# Fitting a nanobody to a sigma-70 factor

An arginine on a target helix lies at the heart of this site, where the starting nanobody surrounds it with hydrogen bonds and nonpolar side chains. The target is a DNA-directed RNA polymerase sigma-70 factor from Bacteroidota. Every structure and outcome here is computed, not measured.

Target sequence: MGDSEVIKMYLKYQSEQCFSLLYNRYVKKVYAKCISILKEESLARDATQEIFLKIFLNLIRFEEKARFSTWVYAITYNYCIDFLRRSKKAVELFSDDFDKITDIEDEVSDEVLLNMEIGQLKSVLDSLALGDRLMLLMKYQDDLSIKEISLIVSKSESAVKMQLKRAKAKAQKNRMILEENEKKSK

Starting nanobody: EVQLVESGGGVVQPGGSLRLSCAASGFTISNYAMYWYRQAAGIERELIASITMLGIFHYVDSVKGRFTISRDNSENTMYLQMNSLRAEDTGLYYCAAIPGFSLDGDDFYWGQGTLVTVSS

Predicted complex (target, then binder):
Amino acid sequence: MGDSEVIKMYLKYQSEQCFSLLYNRYVKKVYAKCISILKEESLARDATQEIFLKIFLNLIRFEEKARFSTWVYAITYNYCIDFLRRSKKAVELFSDDFDKITDIEDEVSDEVLLNMEIGQLKSVLDSLALGDRLMLLMKYQDDLSIKEISLIVSKSESAVKMQLKRAKAKAQKNRMILEENEKKSK
Amino acid sequence: EVQLVESGGGVVQPGGSLRLSCAASGFTISNYAMYWYRQAAGIERELIASITMLGIFHYVDSVKGRFTISRDNSENTMYLQMNSLRAEDTGLYYCAAIPGFSLDGDDFYWGQGTLVTVSS
Repeated sequence: MGDSEVIKMYLKYQSEQCFSLLYNRYVKKVYAKCISILKEESLARDATQEIFLKIFLNLIRFEEKARFSTWVYAITYNYCIDFLRRSKKAVELFSDDFDKITDIEDEVSDEVLLNMEIGQLKSVLDSLALGDRLMLLMKYQDDLSIKEISLIVSKSESAVKMQLKRAKAKAQKNRMILEENEKKSK
Repeated sequence: EVQLVESGGGVVQPGGSLRLSCAASGFTISNYAMYWYRQAAGIERELIASITMLGIFHYVDSVKGRFTISRDNSENTMYLQMNSLRAEDTGLYYCAAIPGFSLDGDDFYWGQGTLVTVSS
């Protein structure tokens, strides 16, 4: 049974079984994104509960302008980002000195990201500002389209393309810096 | 030039209603998440309501059921309908537009604010 059918049945009958089905489909995915953003298990668990409350409070407003999964991820990411915006500690943790690189770079190939080893890729992504890291993860890990990313982050498609271009360039530069630092620490 | 201009503030008795407007120029609000913030005297600016590009709403607990955020993309304007106003709702109300997932406050586009006073 597809998401649209379950949602229609839930809105019509308010069945606990339909609620549980949507919850069980998405709870692990929502939690995984929360832990990736918030970094703390207790915060991610609490955020997951709050996000599902928001999903069901907004479910009547789901207009199928996007897939339900995209809509769930939009609620998830926006909740976590709004949480971090209220926290001075999180702002301090995600500051990035590399943001001084300007916008004149030519397009960096997707192969740069695909050719990194998994451990190196994690270190490079963790070195990026949160917005850039999430943009790359949405495009290349979650295989989301530019349109889907545009809806999730509330930016135009052209702005998403430009941010992806700059985020790839920052990732390549940060990779080179981290490689130089690893050589020095040996 | 990117600009946000709030209007609709004023003096109202407890239990009353106001409708705030946030008119945007220099950009199209349909491409942004839009926010209402409130600042009471001596308190840091607080988020009270938001609406995403997908039309997903958020309200803080203190305003749930009383305030309604909305936008009219054809008028390039966001609104805040405030009902059942209380003395603690008094403050300066700001609208904001935030591009994407930036955590840097310098990336926010802010209005100048409109004053709401709830007093008998």

Numbering is sequential along each chain, not by antibody convention. Substitutions are always in the binder, and each mutant is built on and compared with the best design so far, the template.

## Tyr32 to Trp, Ser50 to Val

Is the mutant with Tyr32 to Trp and Ser50 to Val a poorer binder? Yes, it is predicted to be far poorer. In the template, CDR1's Tyr32 grazes target Ser154, and CDR2's Ser50 has no steady partner. The mutant cannot be placed reliably, which these sparse contacts do not explain.

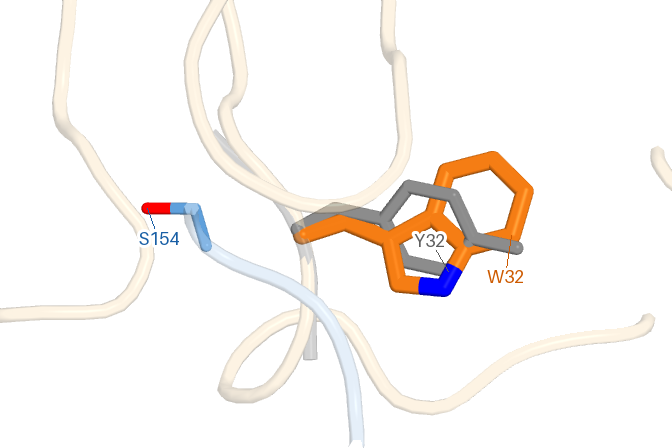
Tyr32 to Trp is overlaid on the template's pose, with the old side chain gray, the new one orange and target Ser154 blue. In every panel, a dashed line is a polar contact in that particular model; only those that persist from model to model count as bonds in the text.

## Met53 to Gly, Ile56 to Val, Ser102 to Pro

Were the binder to carry these three substitutions, how would it fare? Far worse, the prediction says. Met53 rests against target Ser154 and Lys155, Ile56 against target Trp71, Ala74 and Ile75, and Ser102 makes a backbone hydrogen bond with target Arg85. No convincing complex emerges, perhaps because CDR2 loses nonpolar surface while proline constrains CDR3.

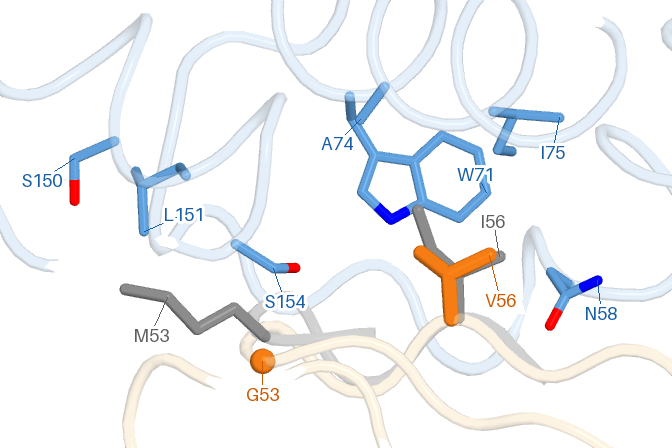
Ile56 to Val and Met53 to Gly are overlaid on the template's pose near target Trp71, Ile75 and Ser154.

## Phe57 to Gln, Phe101 to Trp

Do Phe57 to Gln and Phe101 to Trp improve or spoil binding? They are expected to spoil it badly. Phe57 leans on target Arg61, while CDR3's Phe101 nestles among target Tyr77, Ile81, Leu134, Ile152 and Val153. The mutant's placement is uncertain; tryptophan may be too large for that hydrophobic pocket.

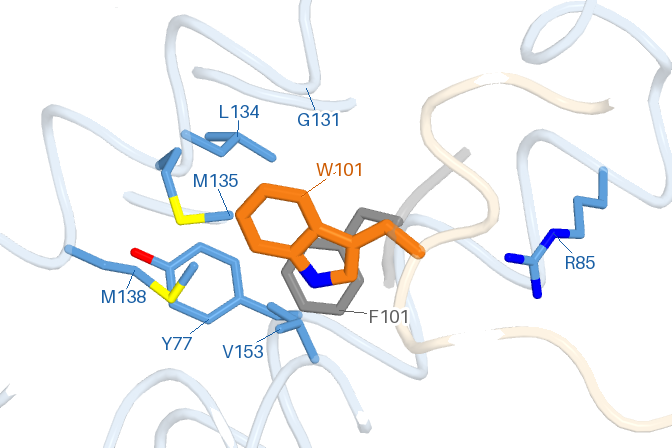
Phe101 to Trp appears with target Tyr77, Leu134 and Val153.

## His58 to Asp, Gly105 to Glu

Do His58 to Asp and Gly105 to Glu improve complementarity? Yes, predicted binding improves. In CDR2, histidine's hydrogen bond to target Lys54 gives way to a salt bridge, while position 105 has no steady contact before or after. Pairing opposite charges may outweigh the loss of Phe57's backbone bond to target Asn58 and Leu103's contact with target Phe94, though neither substitution is tested alone. Both enter the template.

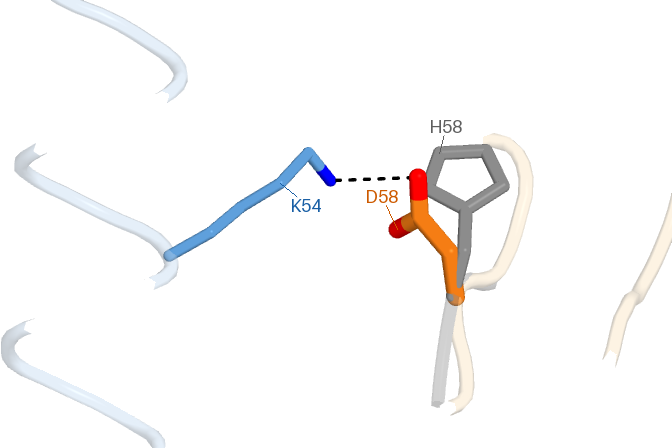
His58 to Asp is shown beside target Lys54.

## Ile56 to Phe, Phe101 to Trp

Would Ile56 to Phe and Phe101 to Trp be worth keeping? No, computed binding declines sharply. Both original residues already occupy hydrophobic sites, by target Trp71 and Tyr77 respectively. Enlarging them leaves no dependable binding geometry, possibly through crowding.

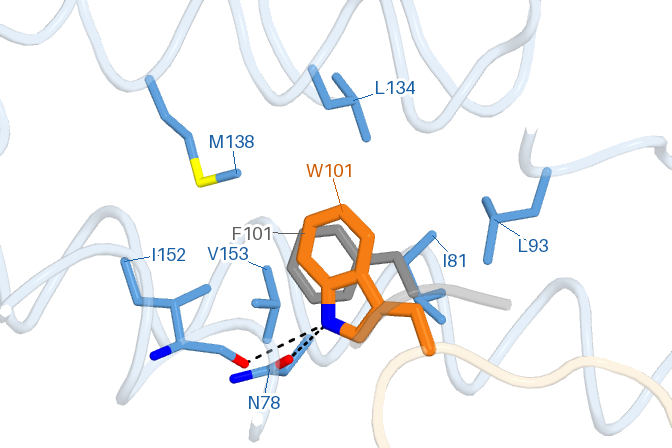
Phe101 to Trp is drawn with target Ile81, Leu134 and Ile152.

## Asn31 to Asp, Ile98 to Pro

Do Asn31 to Asp and Ile98 to Pro damage binding? They do, severely, in the prediction. Either residue at 31 only skims target Ser154, Lys155 and Ser156. In CDR3, Ile98 lies against target Arg85, which proline scarcely reaches. Elsewhere, Ile56 leaves target Ala74 and Leu103 meets target Ile81. Proline may distort the loop, but the added charge could also matter.

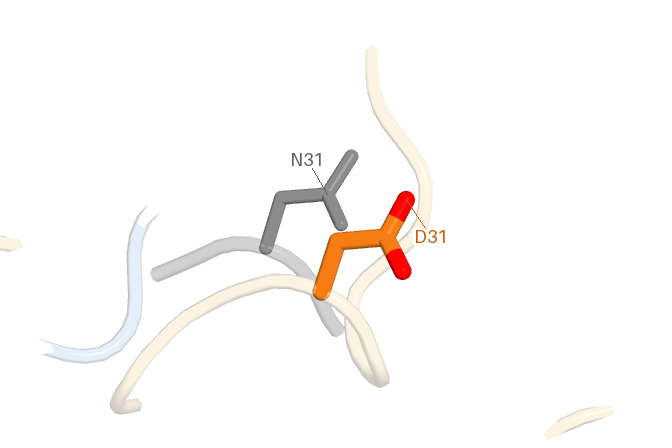
Asn31 to Asp is shown with no target residue near enough to draw.

## Leu54 to Thr, Gly100 to Thr

Is the mutant with Leu54 to Thr and Gly100 to Thr a poorer binder? Yes, much poorer as modelled. Leu54 touches target Trp71 and Leu151, and Gly100 makes a backbone hydrogen bond with target Arg85. The mutant finds no clear seat. Threonine offers less hydrophobic surface than leucine and may not fit where glycine does.

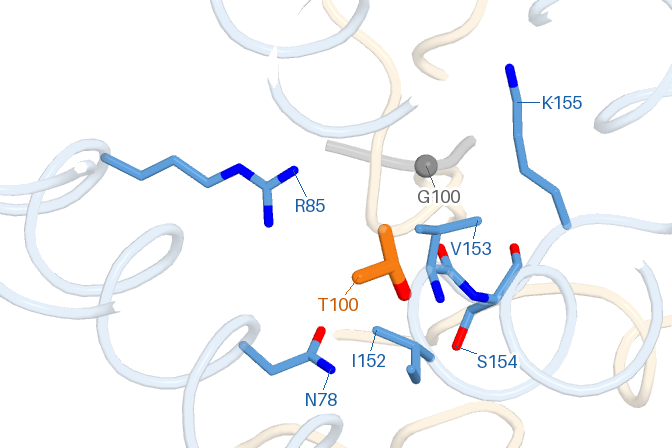
Gly100 to Thr is overlaid on the template's pose near target Arg85, Val153 and Ser154.

## Leu54 to Val, Phe57 to Gln, Gly100 to Trp

How would a binder carrying this trio fare? It is predicted to do far worse than the template. Leu54's contact with target Trp71, Phe57's with target Arg61 and Gly100's with target Arg85 give way to an uncertain arrangement. Shortening residue 54 while enlarging residue 100 may again mismatch the surface.

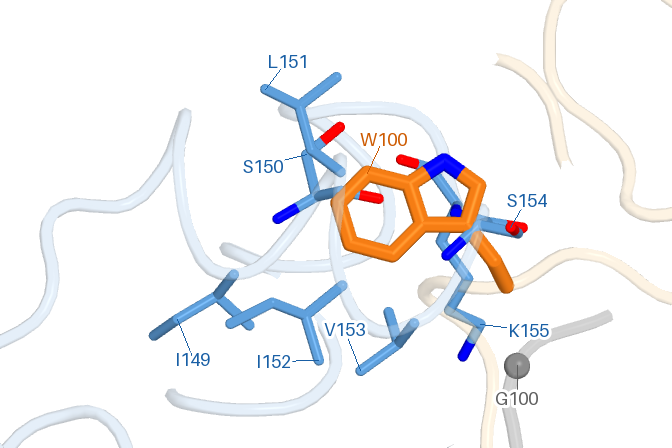
Gly100 to Trp is overlaid on the template's pose beside target Ile152, Val153 and Ser154.

## Met53 to Tyr, Leu54 to Tyr

Do Met53 to Tyr and Leu54 to Tyr help or hurt? They greatly hurt predicted binding. In the template, this CDR2 pair fits against target Trp71, Leu151 and Ser154, with a backbone hydrogen bond to the serine. The mutant has no trustworthy placement, suggesting that adjacent rigid rings fit less readily than flexible chains.

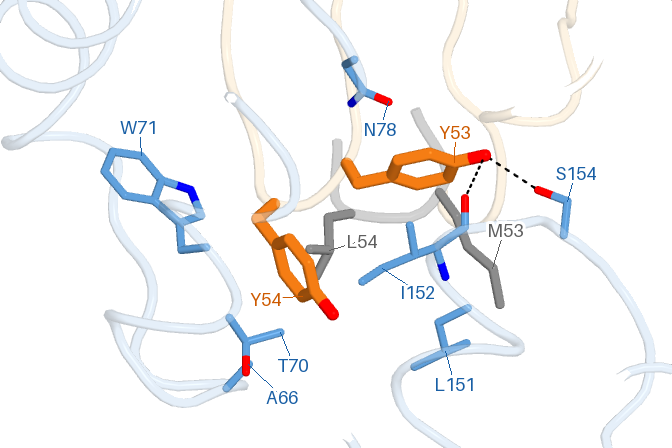
Leu54 to Tyr and Met53 to Tyr appear with target Trp71, Leu151 and Ser154.

## Met53 to Gln, Leu54 to Phe

Do Met53 to Gln and Leu54 to Phe make a closer match? No, modelled binding worsens greatly. The original residues share target Leu151, and their replacements yield no reliable complex. Glutamine's polarity, phenylalanine's bulk or both may be unsuited to this nonpolar patch.

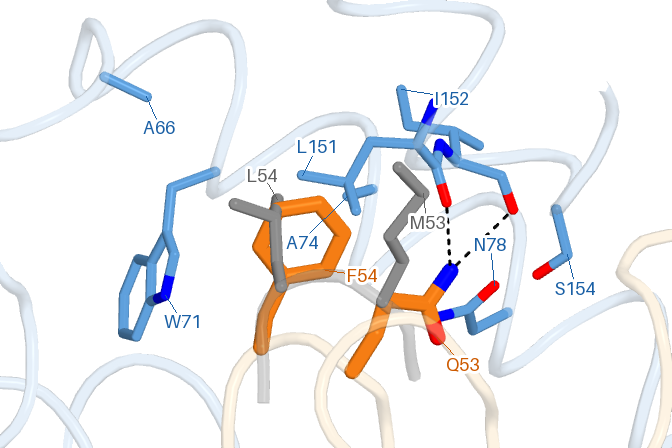
Leu54 to Phe and Met53 to Gln appear with target Trp71, Ala74 and Leu151.

## Gly55 to Asp, Phe57 to Thr, Pro99 to Gln

Would these three substitutions be worth adopting? Yes, predicted binding improves, and all join the template. Gln99 settles against target Lys155, which proline only brushes. Thr57 trades phenylalanine's contact with target Arg61 for a backbone hydrogen bond to target Lys54, while Asp55 loses glycine's faint touch on that arginine.

Elsewhere, Leu47 engages target Arg86, Ser50 hydrogen-bonds to target Asp82, and Ile98 loses its packing against target Arg85. The gain may reflect a broader resettling of the interface.

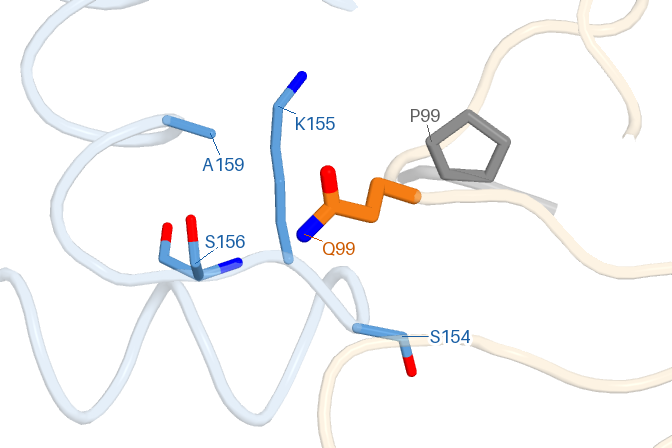
Pro99 to Gln is shown with target Ser154, Lys155 and Ser156.

## Ile56 to Val, Asp58 to Tyr, Gln99 to Glu

Does this combination harm binding? It does; computed binding suffers heavily. The shorter Val56 keeps target Ile75 but loses Trp71 and Ala74. Asp58's salt bridges, by now to both Lys54 and Arg86 of the target, disappear; tyrosine instead hydrogen-bonds to that arginine and lies against target Tyr79 and Asp82. Glu99 still meets target Lys155, but Leu47 loses its backbone bond to target Arg86. Thinner packing at 56 and added bulk at 58 are plausible causes.

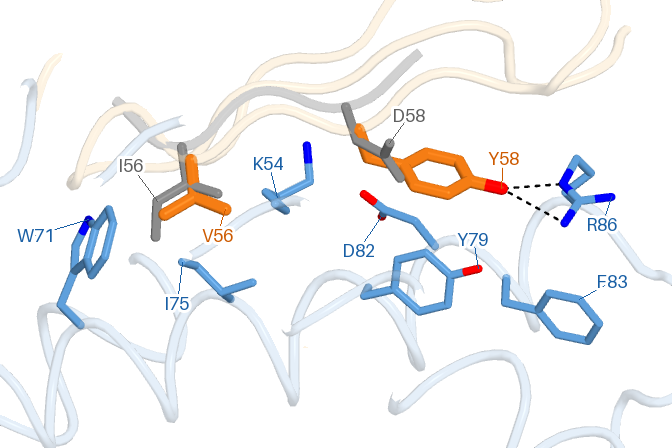
Asp58 to Tyr and Ile56 to Val appear with target Lys54, Ile75, Tyr79 and Arg86.

## Thr52 to His, Asp58 to Gly

Is the mutant with Thr52 to His and Asp58 to Gly a poorer binder? No, it is predicted to be better, and it becomes the template. Thr52 simply rests on target Asn78, whereas histidine also hydrogen-bonds to it and to target Asp82. Gly58 gives up the salt bridges but removes a negative charge from beside that aspartate.

Tyr35 also gains a hydrogen bond to target Asp82 as Leu47 loses touch with it, and Leu54 replaces Ile56 against target Trp71. New hydrogen bonds and reduced repulsion may together repay the lost bridges.

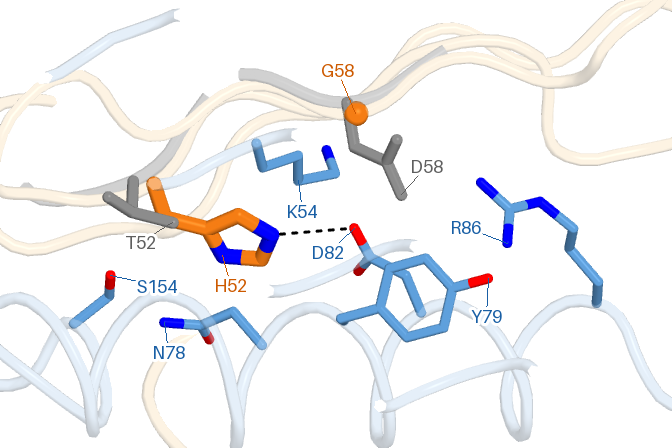
Thr52 to His and Asp58 to Gly appear with target Lys54, Asn78, Asp82 and Arg86.

## Ser50 to Glu, Gln99 to Trp

How would the binder fare with Ser50 to Glu and Gln99 to Trp? Much worse, by prediction. Ser50 hydrogen-bonds to target Asp82, and Gln99 lies along target Lys155. The mutant's position is unresolved; glutamate probably repels the aspartate, and tryptophan may crowd the loop.

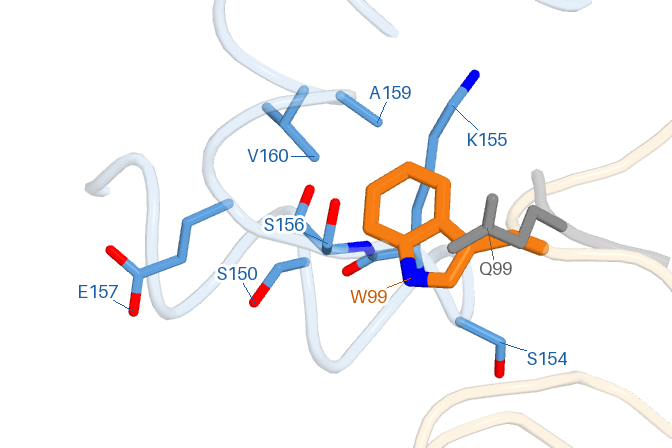
Gln99 to Trp is overlaid on the template's pose near target Lys155 and Ser156.

## His52 to Ser, Phe101 to Tyr

Do His52 to Ser and Phe101 to Tyr strengthen or weaken binding? They are expected to weaken it greatly. Serine loses histidine's hydrogen bonds to target Asn78 and Asp82. Tyr35 also lets go of that aspartate, and Leu54 of target Trp71. Tyr101 keeps the pocket contacts and adds a hydrogen bond to the backbone of target Ile152. The broken polar network seems the likelier cause, though burying a hydroxyl may also cost something.

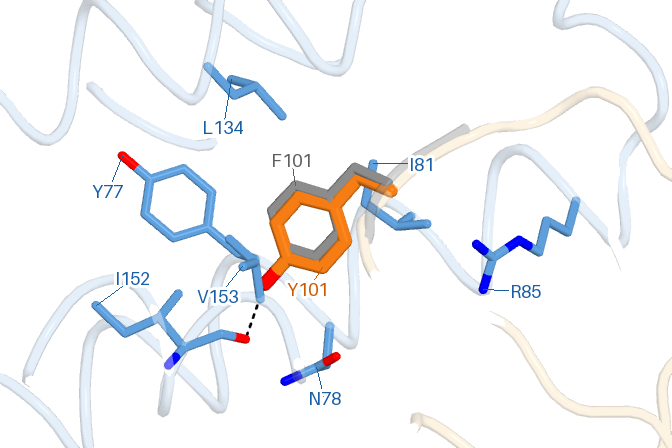
Phe101 to Tyr is shown among target Tyr77, Ile81, Leu134 and Ile152.

## Gly100 to Pro, Ser102 to Arg, Phe108 to Tyr

Do these CDR3 substitutions improve complementarity? No, predicted binding falls steeply. All three original residues engage target Arg85, and Gly100 also bonds backbone to backbone with target Val153 and Ser154. No credible complex results. Proline lacks a backbone NH to donate, and the new arginine may repel the target's.

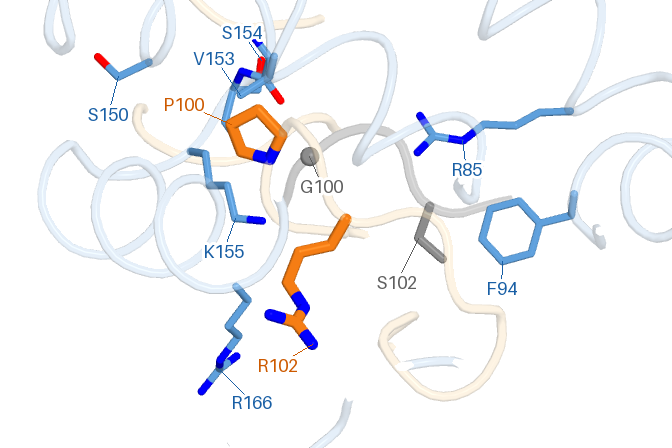
Gly100 to Pro and Ser102 to Arg are overlaid on the template's pose near target Arg85, Val153 and Ser154.

## What this target asks of a binder

The best design carries Thr52 to His, Gly55 to Asp, Phe57 to Thr, His58 to Gly, Pro99 to Gln and Gly105 to Glu. It is predicted to bind far better than the start, through a confidently modelled interface.

Its sequence: EVQLVESGGGVVQPGGSLRLSCAASGFTISNYAMYWYRQAAGIERELIASIHMLDITGYVDSVKGRFTISRDNSENTMYLQMNSLRAEDTGLYYCAAIQGFSLDEDDFYWGQGTLVTVSS

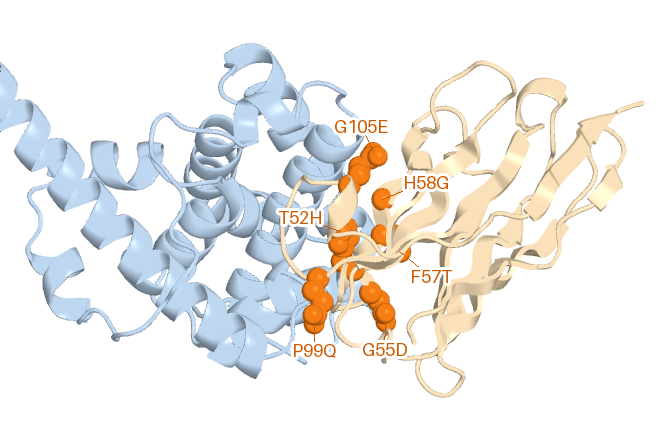
The whole complex shows the target in pale blue, the binder in pale orange and side chains that differ from the start as orange spheres.

The predictions favor a binder that surrounds target Arg85 with Tyr35, nonpolar Ile98 and Phe108, and backbone hydrogen bonds from Gly100 and Ser102. They favor hydrogen-bonding side chains at 35, 50 and 52 facing target Asp82, with His52 also reaching target Asn78. Phenylalanine at 101 suits the hydrophobic pocket, while Met53, Leu54 and Ile56 cover the surface around target Leu151, Trp71 and Ile75. Glutamine at 99 fits beside target Lys155, and position 58 needs no salt bridge when His52 is present.

They disfavor mutants that replace Gly100, enlarge Phe101, shorten or add rings to 53, 54 or 56, put proline at 98 or 102, or bring an acid to position 50 beside target Asp82. Because every mutant combines substitutions, each single-position preference remains an inference.